# Fitting a nanobody to a DUF1236 domain

A patch of nonpolar side chains bordered by polar loops poses a double problem: a binder must cover the greasy surface closely while leaving nearby charges and backbone groups with partners. The target here, a DUF1236 domain-containing protein from Hyphomicrobiales, presents such a site. All structures and binding outcomes below come from calculation, and none has been measured.

Target sequence: MSRSSVRAVPNVNFAVRVGTAIPRSVSLHPLPPAILTVVPAYRGLQFILVGDDIVIIDPDTYEIVDVIPA

Starting nanobody: ELQLVESGGGLVQAGGSLTVSCAASGSSFSIADMGWSRQAPGKERELVAEIKIDGSTSYADTVKGRFTISRDNAKNTLYLQMNSLKPEDTAMYYCAALPFTGPPGGGYPYWGQGTQVTVSG

This is the structural model for those sequences.
Amino acid sequence: MSRSSVRAVPNVNFAVRVGTAIPRSVSLHPLPPAILTVVPAYRGLQFILVGDDIVIIDPDTYEIVDVIPA
Amino acid sequence: ELQLVESGGGLVQAGGSLTVSCAASGSSFSIADMGWSRQAPGKERELVAEIKIDGSTSYADTVKGRFTISRDNAKNTLYLQMNSLKPEDTAMYYCAALPFTGPPGGGYPYWGQGTQVTVSG
């Protein structure tokens, strides 16, 4: 399991809610494989940080799929 | 924000058993590595048990075979079953969490207030 430093997205100008399409310029991060054993529905998805919130993104559509408040 | 509240501490006779619990608030419990640490008066804090996101566990030599860590992701609860308790197990027991997004190379960034376990006799 990786504890790589992931920085929160700066200057968020989009609504942080399921269904929002985010800019393609935003860099996405892979989920650690251990997460998929707990949440199989996240297979194939990636994430970003907005503040302390984990925001799950479909990398094909760049839409928010889930928001996990920290 | 991930918040941790321990409970279940108390006074127990040597040789006895006790389970301490940690209730987690927030959505990130199931995607965090979890641990129990303890601190006795005048001693440094000691990590006694750890359970990772994938369910694998590890224990300090001082408690191996006597303590069992477990987690219930549906209830956002971490447990420590302590058997064959000794007076030297007397300590404040702290729940700790490390979300997968936590900083590299660091220890646990989230901690509870602790629950006191006192073993007499």
């Amino acid at each position: 399991m990786s504890r790589s430093s992931v920085r929160a997205v700066p200057n968020v100008n989009f609504a942080v809610r399921v269904g929002t399409a985010i800019p393609r310029s935003v860099s996405l991060h892979p989920l650690p494989p251990a997460i998929l054993t707990v949440v199989p529905a996240y297979r194939g998805l990636q994430f970003i940080l907005v503040g302390d919130d984990i925001v799950i993104i479909d990398p094909d559509t760049y839409e928010i799929v889930d928001v996990i408040p920290a | 924000e991930l918040q941790l509240v321990e409970s279940g501490g108390g006074l127990v006779q040597a040789g006895g058993s006790l389970t301490v619990s940690c209730a987690a608030s927030g959505s990130s419990f199931s995607i965090a590595d979890m641990g129990w640490s303890r601190q006795a008066p005048g001693k440094e804090r000691e990590l006694v048990a750890e359970i990772k996101i994938d369910g694998s566990t590890s224990y300090a030599d001082t408690v191996k075979g006597r303590f069992t860590i477990s987690r219930d992701n549906a209830k956002n609860t971490l447990y420590l079953q302590m058997n064959s308790l000794k007076p030297e197990d007397t300590a404040m027991y702290y729940c700790a969490a490390l979300p997968f997004t936590g900083p590299p190379g660091g220890g646990y960034p989230y901690w509870g207030q602790g629950t006191q376990v006192t073993v007499s006799g």

Numbering runs sequentially along each chain, without an antibody scheme. At the start, the nanobody's Phe100, in CDR3, lies against target Leu31, Pro32, Ile35, Phe47 and Ile54, and its Thr101 meets the target's strands. Its Ile31, in CDR1, and Ile53, in CDR2, both reach the target's helix.

Every swap is made in the nanobody, and each variant is compared with the parent sequence, the best design up to that point.

## CDR3 and the target's N-terminal segment

What follows from changing glycine 102 to arginine, proline 103 to serine and tyrosine 108 to phenylalanine? Gly102 grazes target Arg3 and Ser4, Pro103 grazes that same arginine, and Tyr108 has no lasting contact.

Predicted binding is improved, and this variant becomes the parent sequence. Arg102 hydrogen-bonds through its backbone to target Arg3, while Ser103 bonds to target Arg3 and Ser5 and rests against Ser4. The nanobody's Thr101 gains a backbone bond with target Val6, though its Glu1 loses one with target Ala70. Better pairing with the N-terminal segment may explain the gain, but no single swap can be credited.

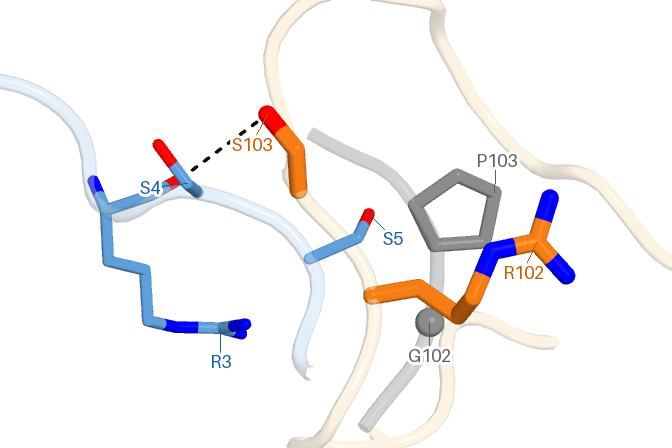
Proline 103 to serine and glycine 102 to arginine, with old side chains gray, new ones orange, and target Arg3, Ser4 and Ser5 blue. The close-ups each come from a single predicted structure, whose polar contacts are dashed; the text counts only contacts that most of the models share.

## The nonpolar patch and its rim

How does the design fare with glycine 26 to aspartate, serine 27 to arginine and phenylalanine 100 to tyrosine? Gly26 brushes target Ala70, Ser27 rests on target Pro69, and Phe100 covers the nonpolar patch.

Predicted binding is greatly reduced, and no reliable arrangement of the complex emerges. Burying tyrosine's hydroxyl among nonpolar groups could be costly, although the new CDR1 charges may also matter.

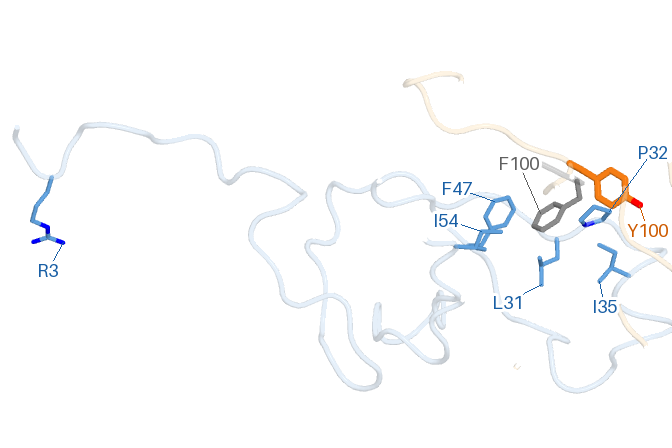
Phenylalanine 100 to tyrosine among target Leu31, Pro32, Ile35, Phe47 and Ile54.

What about glycine 26 to histidine, isoleucine 53 to valine and phenylalanine 100 to leucine? Gly26 is at the rim, Ile53 contacts target Ala34 and Ile35, and Phe100 also lies against that isoleucine.

This is a much poorer predicted binder, with no dependable placement on the target. Valine and leucine are smaller than the residues they replace, so they may leave gaps despite being nonpolar.

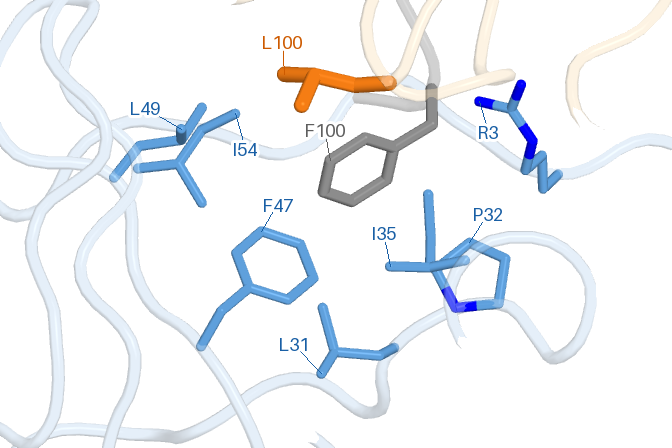
Phenylalanine 100 to leucine, overlaid on the parent's pose, with target Pro32, Ile35, Phe47 and Ile54.

What comes of aspartate 54 to histidine, arginine 102 to asparagine and serine 103 to threonine? Asp54 skims target Ala34 and Thr37, and the other two hydrogen-bond to the target's N-terminal segment.

The calculation strongly disfavors the variant and leaves its contacts uncertain. Threonine's extra methyl group might crowd the paired backbones, but its effect cannot be separated from the others.

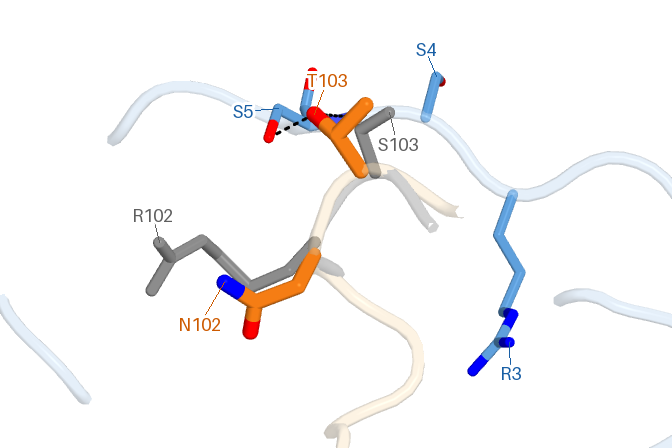
Serine 103 to threonine and arginine 102 to asparagine beside target Arg3, Ser4 and Ser5.

How does the loop respond to phenylalanine 100 to isoleucine, threonine 101 to valine and serine 103 to glutamate? Phe100 and Thr101 share target Phe47 and Ile54, while Ser103 bonds to the backbone of target Arg3.

The swaps are predicted to impair binding severely, and the bound structure is unresolved. An aromatic ring and two hydroxyls disappear together, so either packing or hydrogen bonding could be suffering.

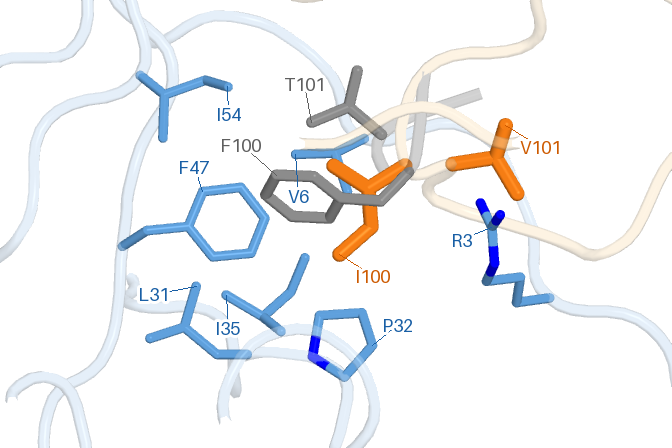
Phenylalanine 100 to isoleucine and threonine 101 to valine, overlaid on the parent's pose, with target Val6, Ile35, Phe47 and Ile54.

## The target's helix and its surroundings

Does aspartate 54 to threonine matter on its own? The aspartate makes only glancing contact with target Ala34 and Thr37.

Predicted binding is essentially unchanged, and the parent sequence stays. Thr54 settles against target Ala34, so an added contact at the rim need not bring a gain.

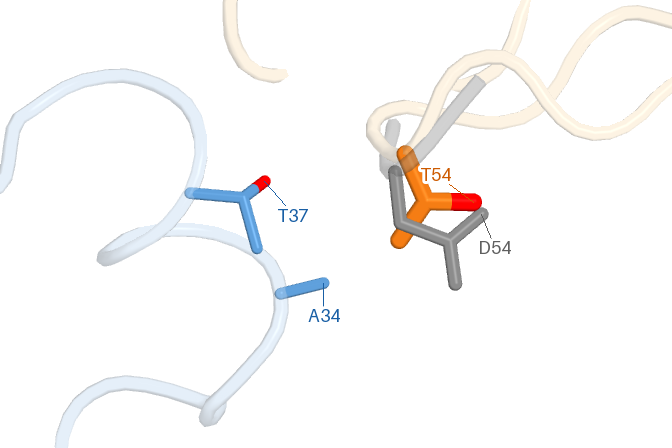
Aspartate 54 to threonine near target Ala34 and Thr37.

What if aspartate 54 to glutamate accompanies phenylalanine 100 to tyrosine and serine 103 to lysine? The original residues touch the target's helix, nonpolar patch and N-terminal segment, respectively.

Predicted binding falls steeply, with no trustworthy geometry to inspect. Plausible causes include the added hydroxyl and the long lysine, whose positive charge could be unwelcome near target Arg3.

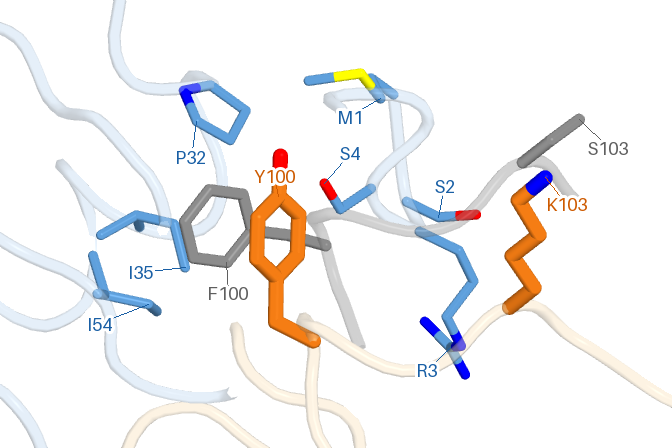
Phenylalanine 100 to tyrosine and serine 103 to lysine with target Arg3, Ser4, Pro32, Ile35 and Ile54.

What does isoleucine 53 to leucine do alone? The isoleucine sits against target Ala34 and Ile35.

It makes a far poorer predicted binder that cannot be placed with confidence. The two side chains are isomers of similar greasiness, which suggests that the helix contact depends on shape, particularly on where the side chain branches.

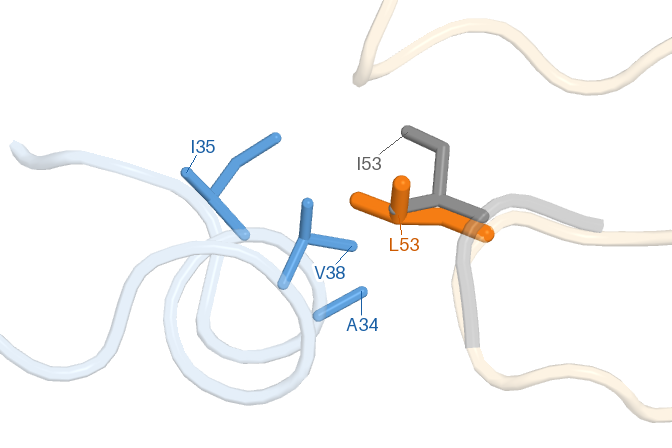
Isoleucine 53 to leucine, overlaid on the parent's pose, beside target Ala34, Ile35 and Val38.

## The target's strands and neighboring loops

What is the effect of threonine 101 to histidine? Thr101 lies on target Phe47, Leu49 and Ile54 and shares a backbone hydrogen bond with target Val6.

Predicted binding is sharply reduced, and no clear binding mode remains. The larger, polar ring probably fits poorly where compact threonine meets the strands.

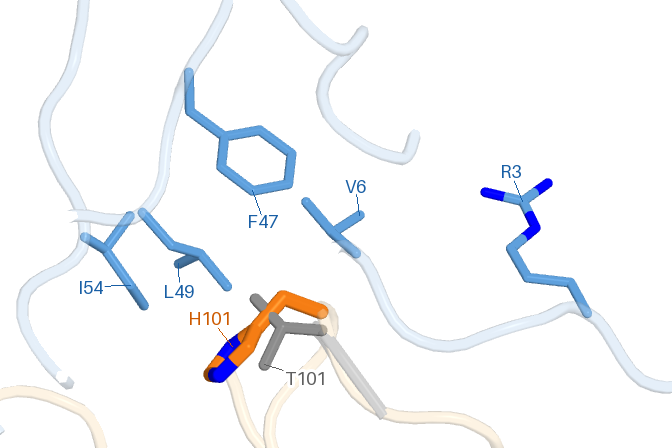
Threonine 101 to histidine with target Val6, Phe47, Leu49 and Ile54.

What happens when arginine 102 to aspartate reverses a charge? Arg102 bonds through its backbone to target Arg3.

The variant is a poorer predicted binder. Asp102 hydrogen-bonds to target Ser5, and nanobody Ser27 to target Pro69, but nanobody Phe100 and Pro104 lose contacts with target Arg3. The swap seems to shift how the loop meets the N-terminal segment.

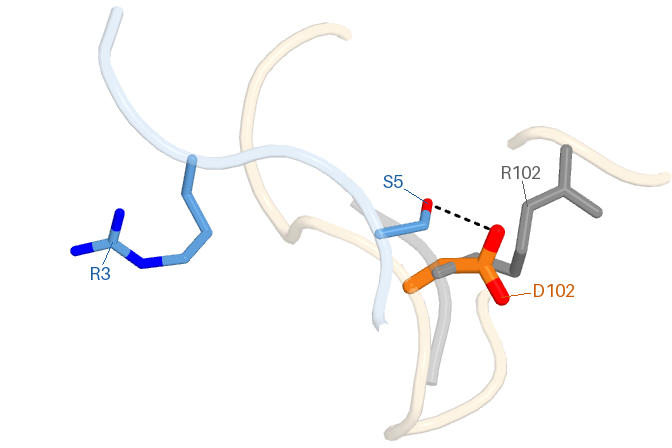
Arginine 102 to aspartate beside target Arg3 and Ser5.

How do phenylalanine 100 to tryptophan, threonine 101 to phenylalanine and serine 103 to tyrosine fare together? The first two positions cover the nonpolar patch, and Ser103 nestles against target Ser4.

They are heavily disfavored by the calculation, which finds no convincing complex. Aromatic rings can bury much surface, but these enlargements may exceed the room available.

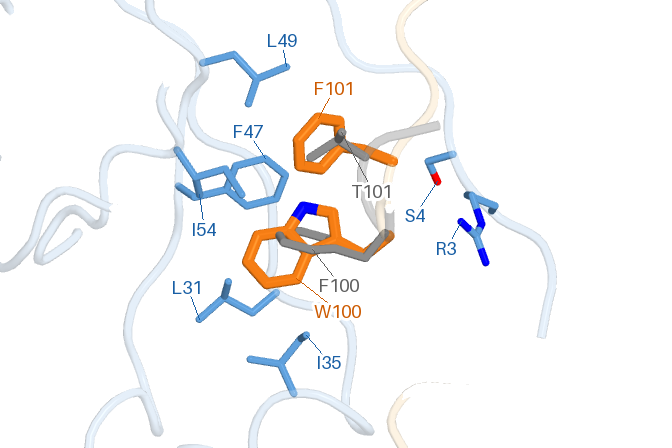
Phenylalanine 100 to tryptophan and threonine 101 to phenylalanine with target Leu31, Ile35, Phe47, Leu49 and Ile54.

## CDR1 and CDR3 across the site

What results from glycine 26 to aspartate, isoleucine 31 to threonine and arginine 102 to proline? Gly26 brushes target Ala70, Ile31 contacts target Ile35 and Ile68, and Arg102 bonds to target Arg3.

Predicted binding is much reduced, and the contacts cannot be assigned. Threonine offers less nonpolar surface, while proline restricts the backbone and removes its amide hydrogen; either could contribute, as could the aspartate.

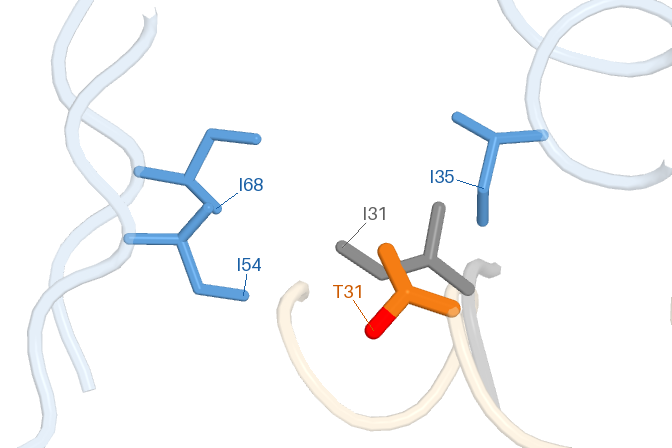
Isoleucine 31 to threonine, overlaid on the parent's pose, with target Ile35, Ile54 and Ile68.

And what of serine 27 to arginine, phenylalanine 100 to valine and arginine 102 to valine? Ser27 touches target Pro69, Phe100 spans the patch, and both Phe100 and Arg102 bond to target Arg3.

The result is a much poorer predicted binder of uncertain orientation. Valine probably cannot reproduce the ring's broad contact, though this variant does not isolate that swap.

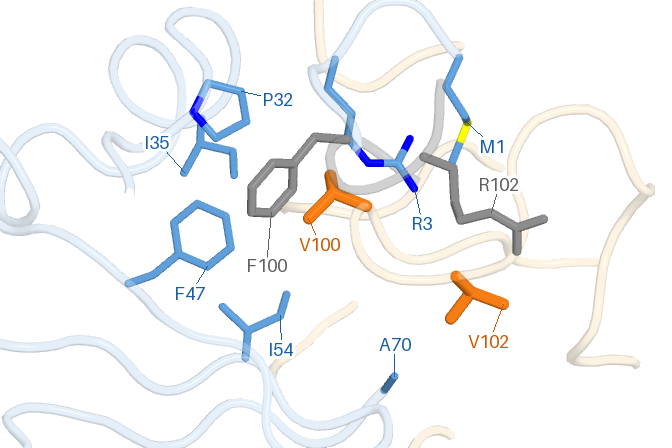
Phenylalanine 100 to valine and arginine 102 to valine with target Arg3, Pro32, Ile35, Phe47 and Ile54.

Where do serine 30 to leucine, threonine 101 to glutamine and serine 103 to asparagine lead? Ser30 just reaches target Val38, Thr101 lies on the strands, and Ser103 engages the N-terminal segment.

Together they are predicted to impair binding greatly, leaving no well-defined complex. A longer, polar side chain against the nonpolar strands is one possible cause.

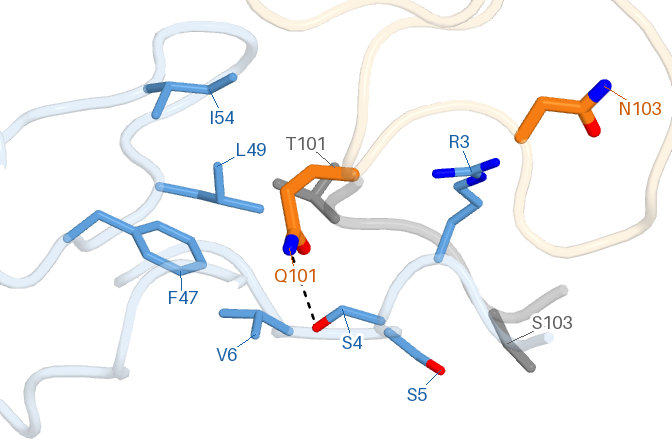
Threonine 101 to glutamine and serine 103 to asparagine with target Arg3, Ser5, Phe47, Leu49 and Ile54.

What follows from serine 30 to arginine, alanine 32 to serine and proline 104 to threonine? Ser30 skims target Val38, Ala32 has no regular partner, and Pro104 leans on target Arg3.

The calculation favors this variant, and all three swaps enter the parent sequence. Arg30 reaches target Val39, while Thr104 contacts target Ser2 and Arg3 and hydrogen-bonds to the latter's backbone. Nanobody Ile53 and Thr101 add contacts with target Val38 and Val6, respectively. Threonine supplies an amide hydrogen and a hydroxyl that proline lacks, which may help, though the credit belongs to the set.

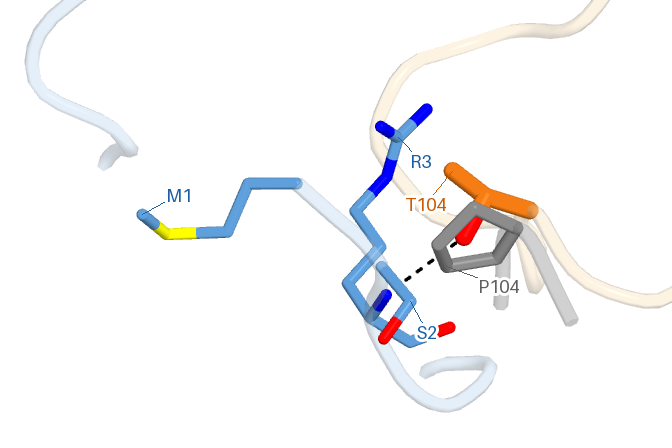
Proline 104 to threonine beside target Met1, Ser2 and Arg3.

## CDR3 between the target's two ends

What does proline 109 to leucine do? Pro109 has no persistent contact with the target.

Predicted binding is greatly improved, and Leu109 joins the parent sequence. It only grazes target Ala70, too little to explain the result. Elsewhere, nanobody Pro99 meets target Ala70, and nanobody Arg102 bonds to that residue's backbone and lies against target Asp52, while some backbone bonds to target Arg3 and Ala70 are lost. Removing proline's constraint may let CDR3 settle differently.

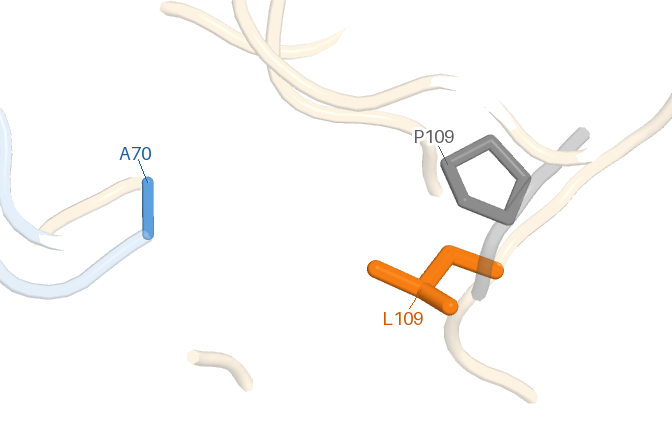
Proline 109 to leucine near target Ala70.

How does threonine 101 to phenylalanine fare alone? In this parent, Thr101 rests on target Leu49 and Ile54.

It gives a far poorer predicted binder. The ring keeps those contacts and adds target Pro32, Ile35 and Phe47, but nanobody Phe100 loses target Phe47, and nanobody Ile53 loses target Ala34 and Ile35. The new ring appears to gain its contacts by displacing its neighbors.

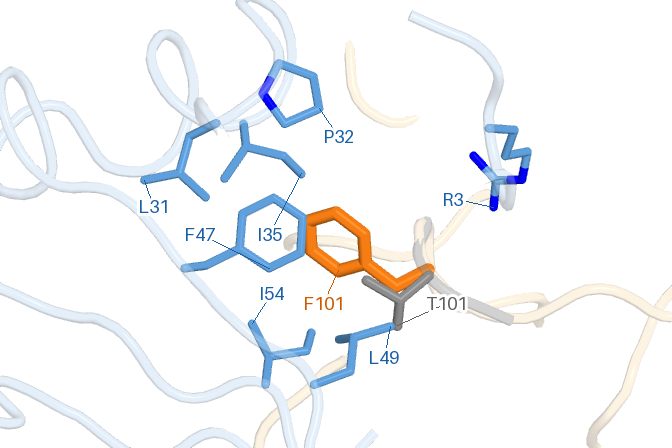
Threonine 101 to phenylalanine among target Pro32, Ile35, Phe47, Leu49 and Ile54.

What about threonine 101 to serine, arginine 102 to asparagine and tyrosine 110 to tryptophan? Thr101 covers the strands, Arg102 forms a salt bridge with target Asp52, and both Arg102 and Tyr110 bond to the backbone of target Ala70.

Predicted binding drops greatly, and the structure is too uncertain to read. Losing threonine's methyl group, arginine's charge or tyrosine's hydroxyl could each play a part.

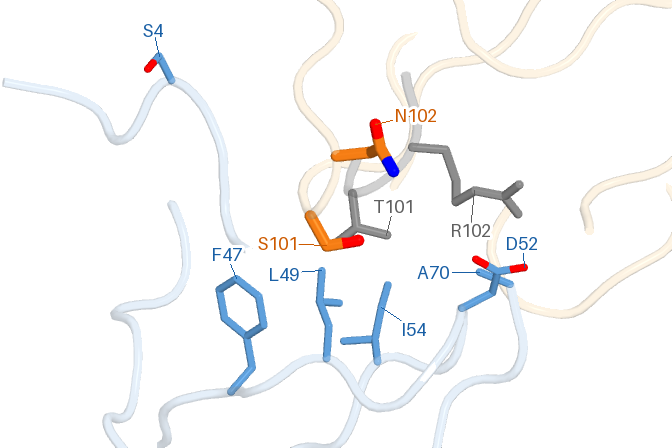
Threonine 101 to serine and arginine 102 to asparagine with target Leu49, Asp52, Ile54 and Ala70.

What happens with leucine 98 to tryptophan? Leu98 lies against target Arg3.

The swap is strongly disfavored by the calculation, with no reliable placement. Although tryptophan can stack against arginine, its bulk probably does not fit here.

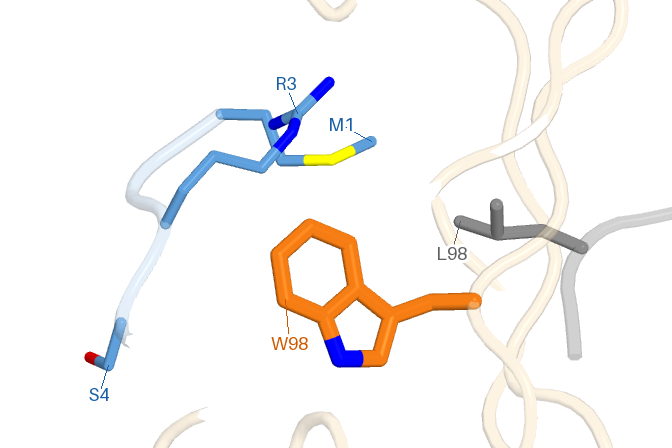
Leucine 98 to tryptophan near target Met1, Arg3 and Ser4.

## The whole interface

The best design is the variant that introduces Leu109, and it also carries Arg30, Ser32, Arg102, Ser103, Thr104 and Phe108. It is a far better predicted binder than the starting nanobody, with a confidently modelled interface.

Its sequence: ELQLVESGGGLVQAGGSLTVSCAASGSSFRISDMGWSRQAPGKERELVAEIKIDGSTSYADTVKGRFTISRDNAKNTLYLQMNSLKPEDTAMYYCAALPFTRSTGGGFLYWGQGTQVTVSG

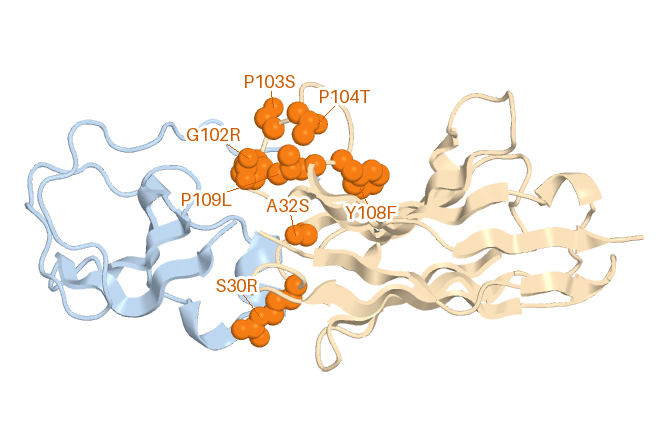
The final complex, with the target pale blue, the nanobody pale orange and side chains that differ from the start as orange spheres.

The predictions favor a closely fitted, largely nonpolar center: the nanobody's Ile31 and Ile53 on the helix, Phe100 between helix and strands, and compact Thr101 on the strands. Single swaps support keeping Ile53 and Thr101, along with Leu98 beside target Arg3. The case for Phe100 and Ile31 is less direct, since they change only alongside other residues.

Around that center, the calculations favor small polar residues at nanobody positions 103 and 104, arginine at 102 near target Asp52, and leucine over proline at 109. Nanobody position 54 accepts either aspartate or threonine. The predictions argue against bulky rings at positions 98 and 101, altered branching at 53 and a negative charge at 102.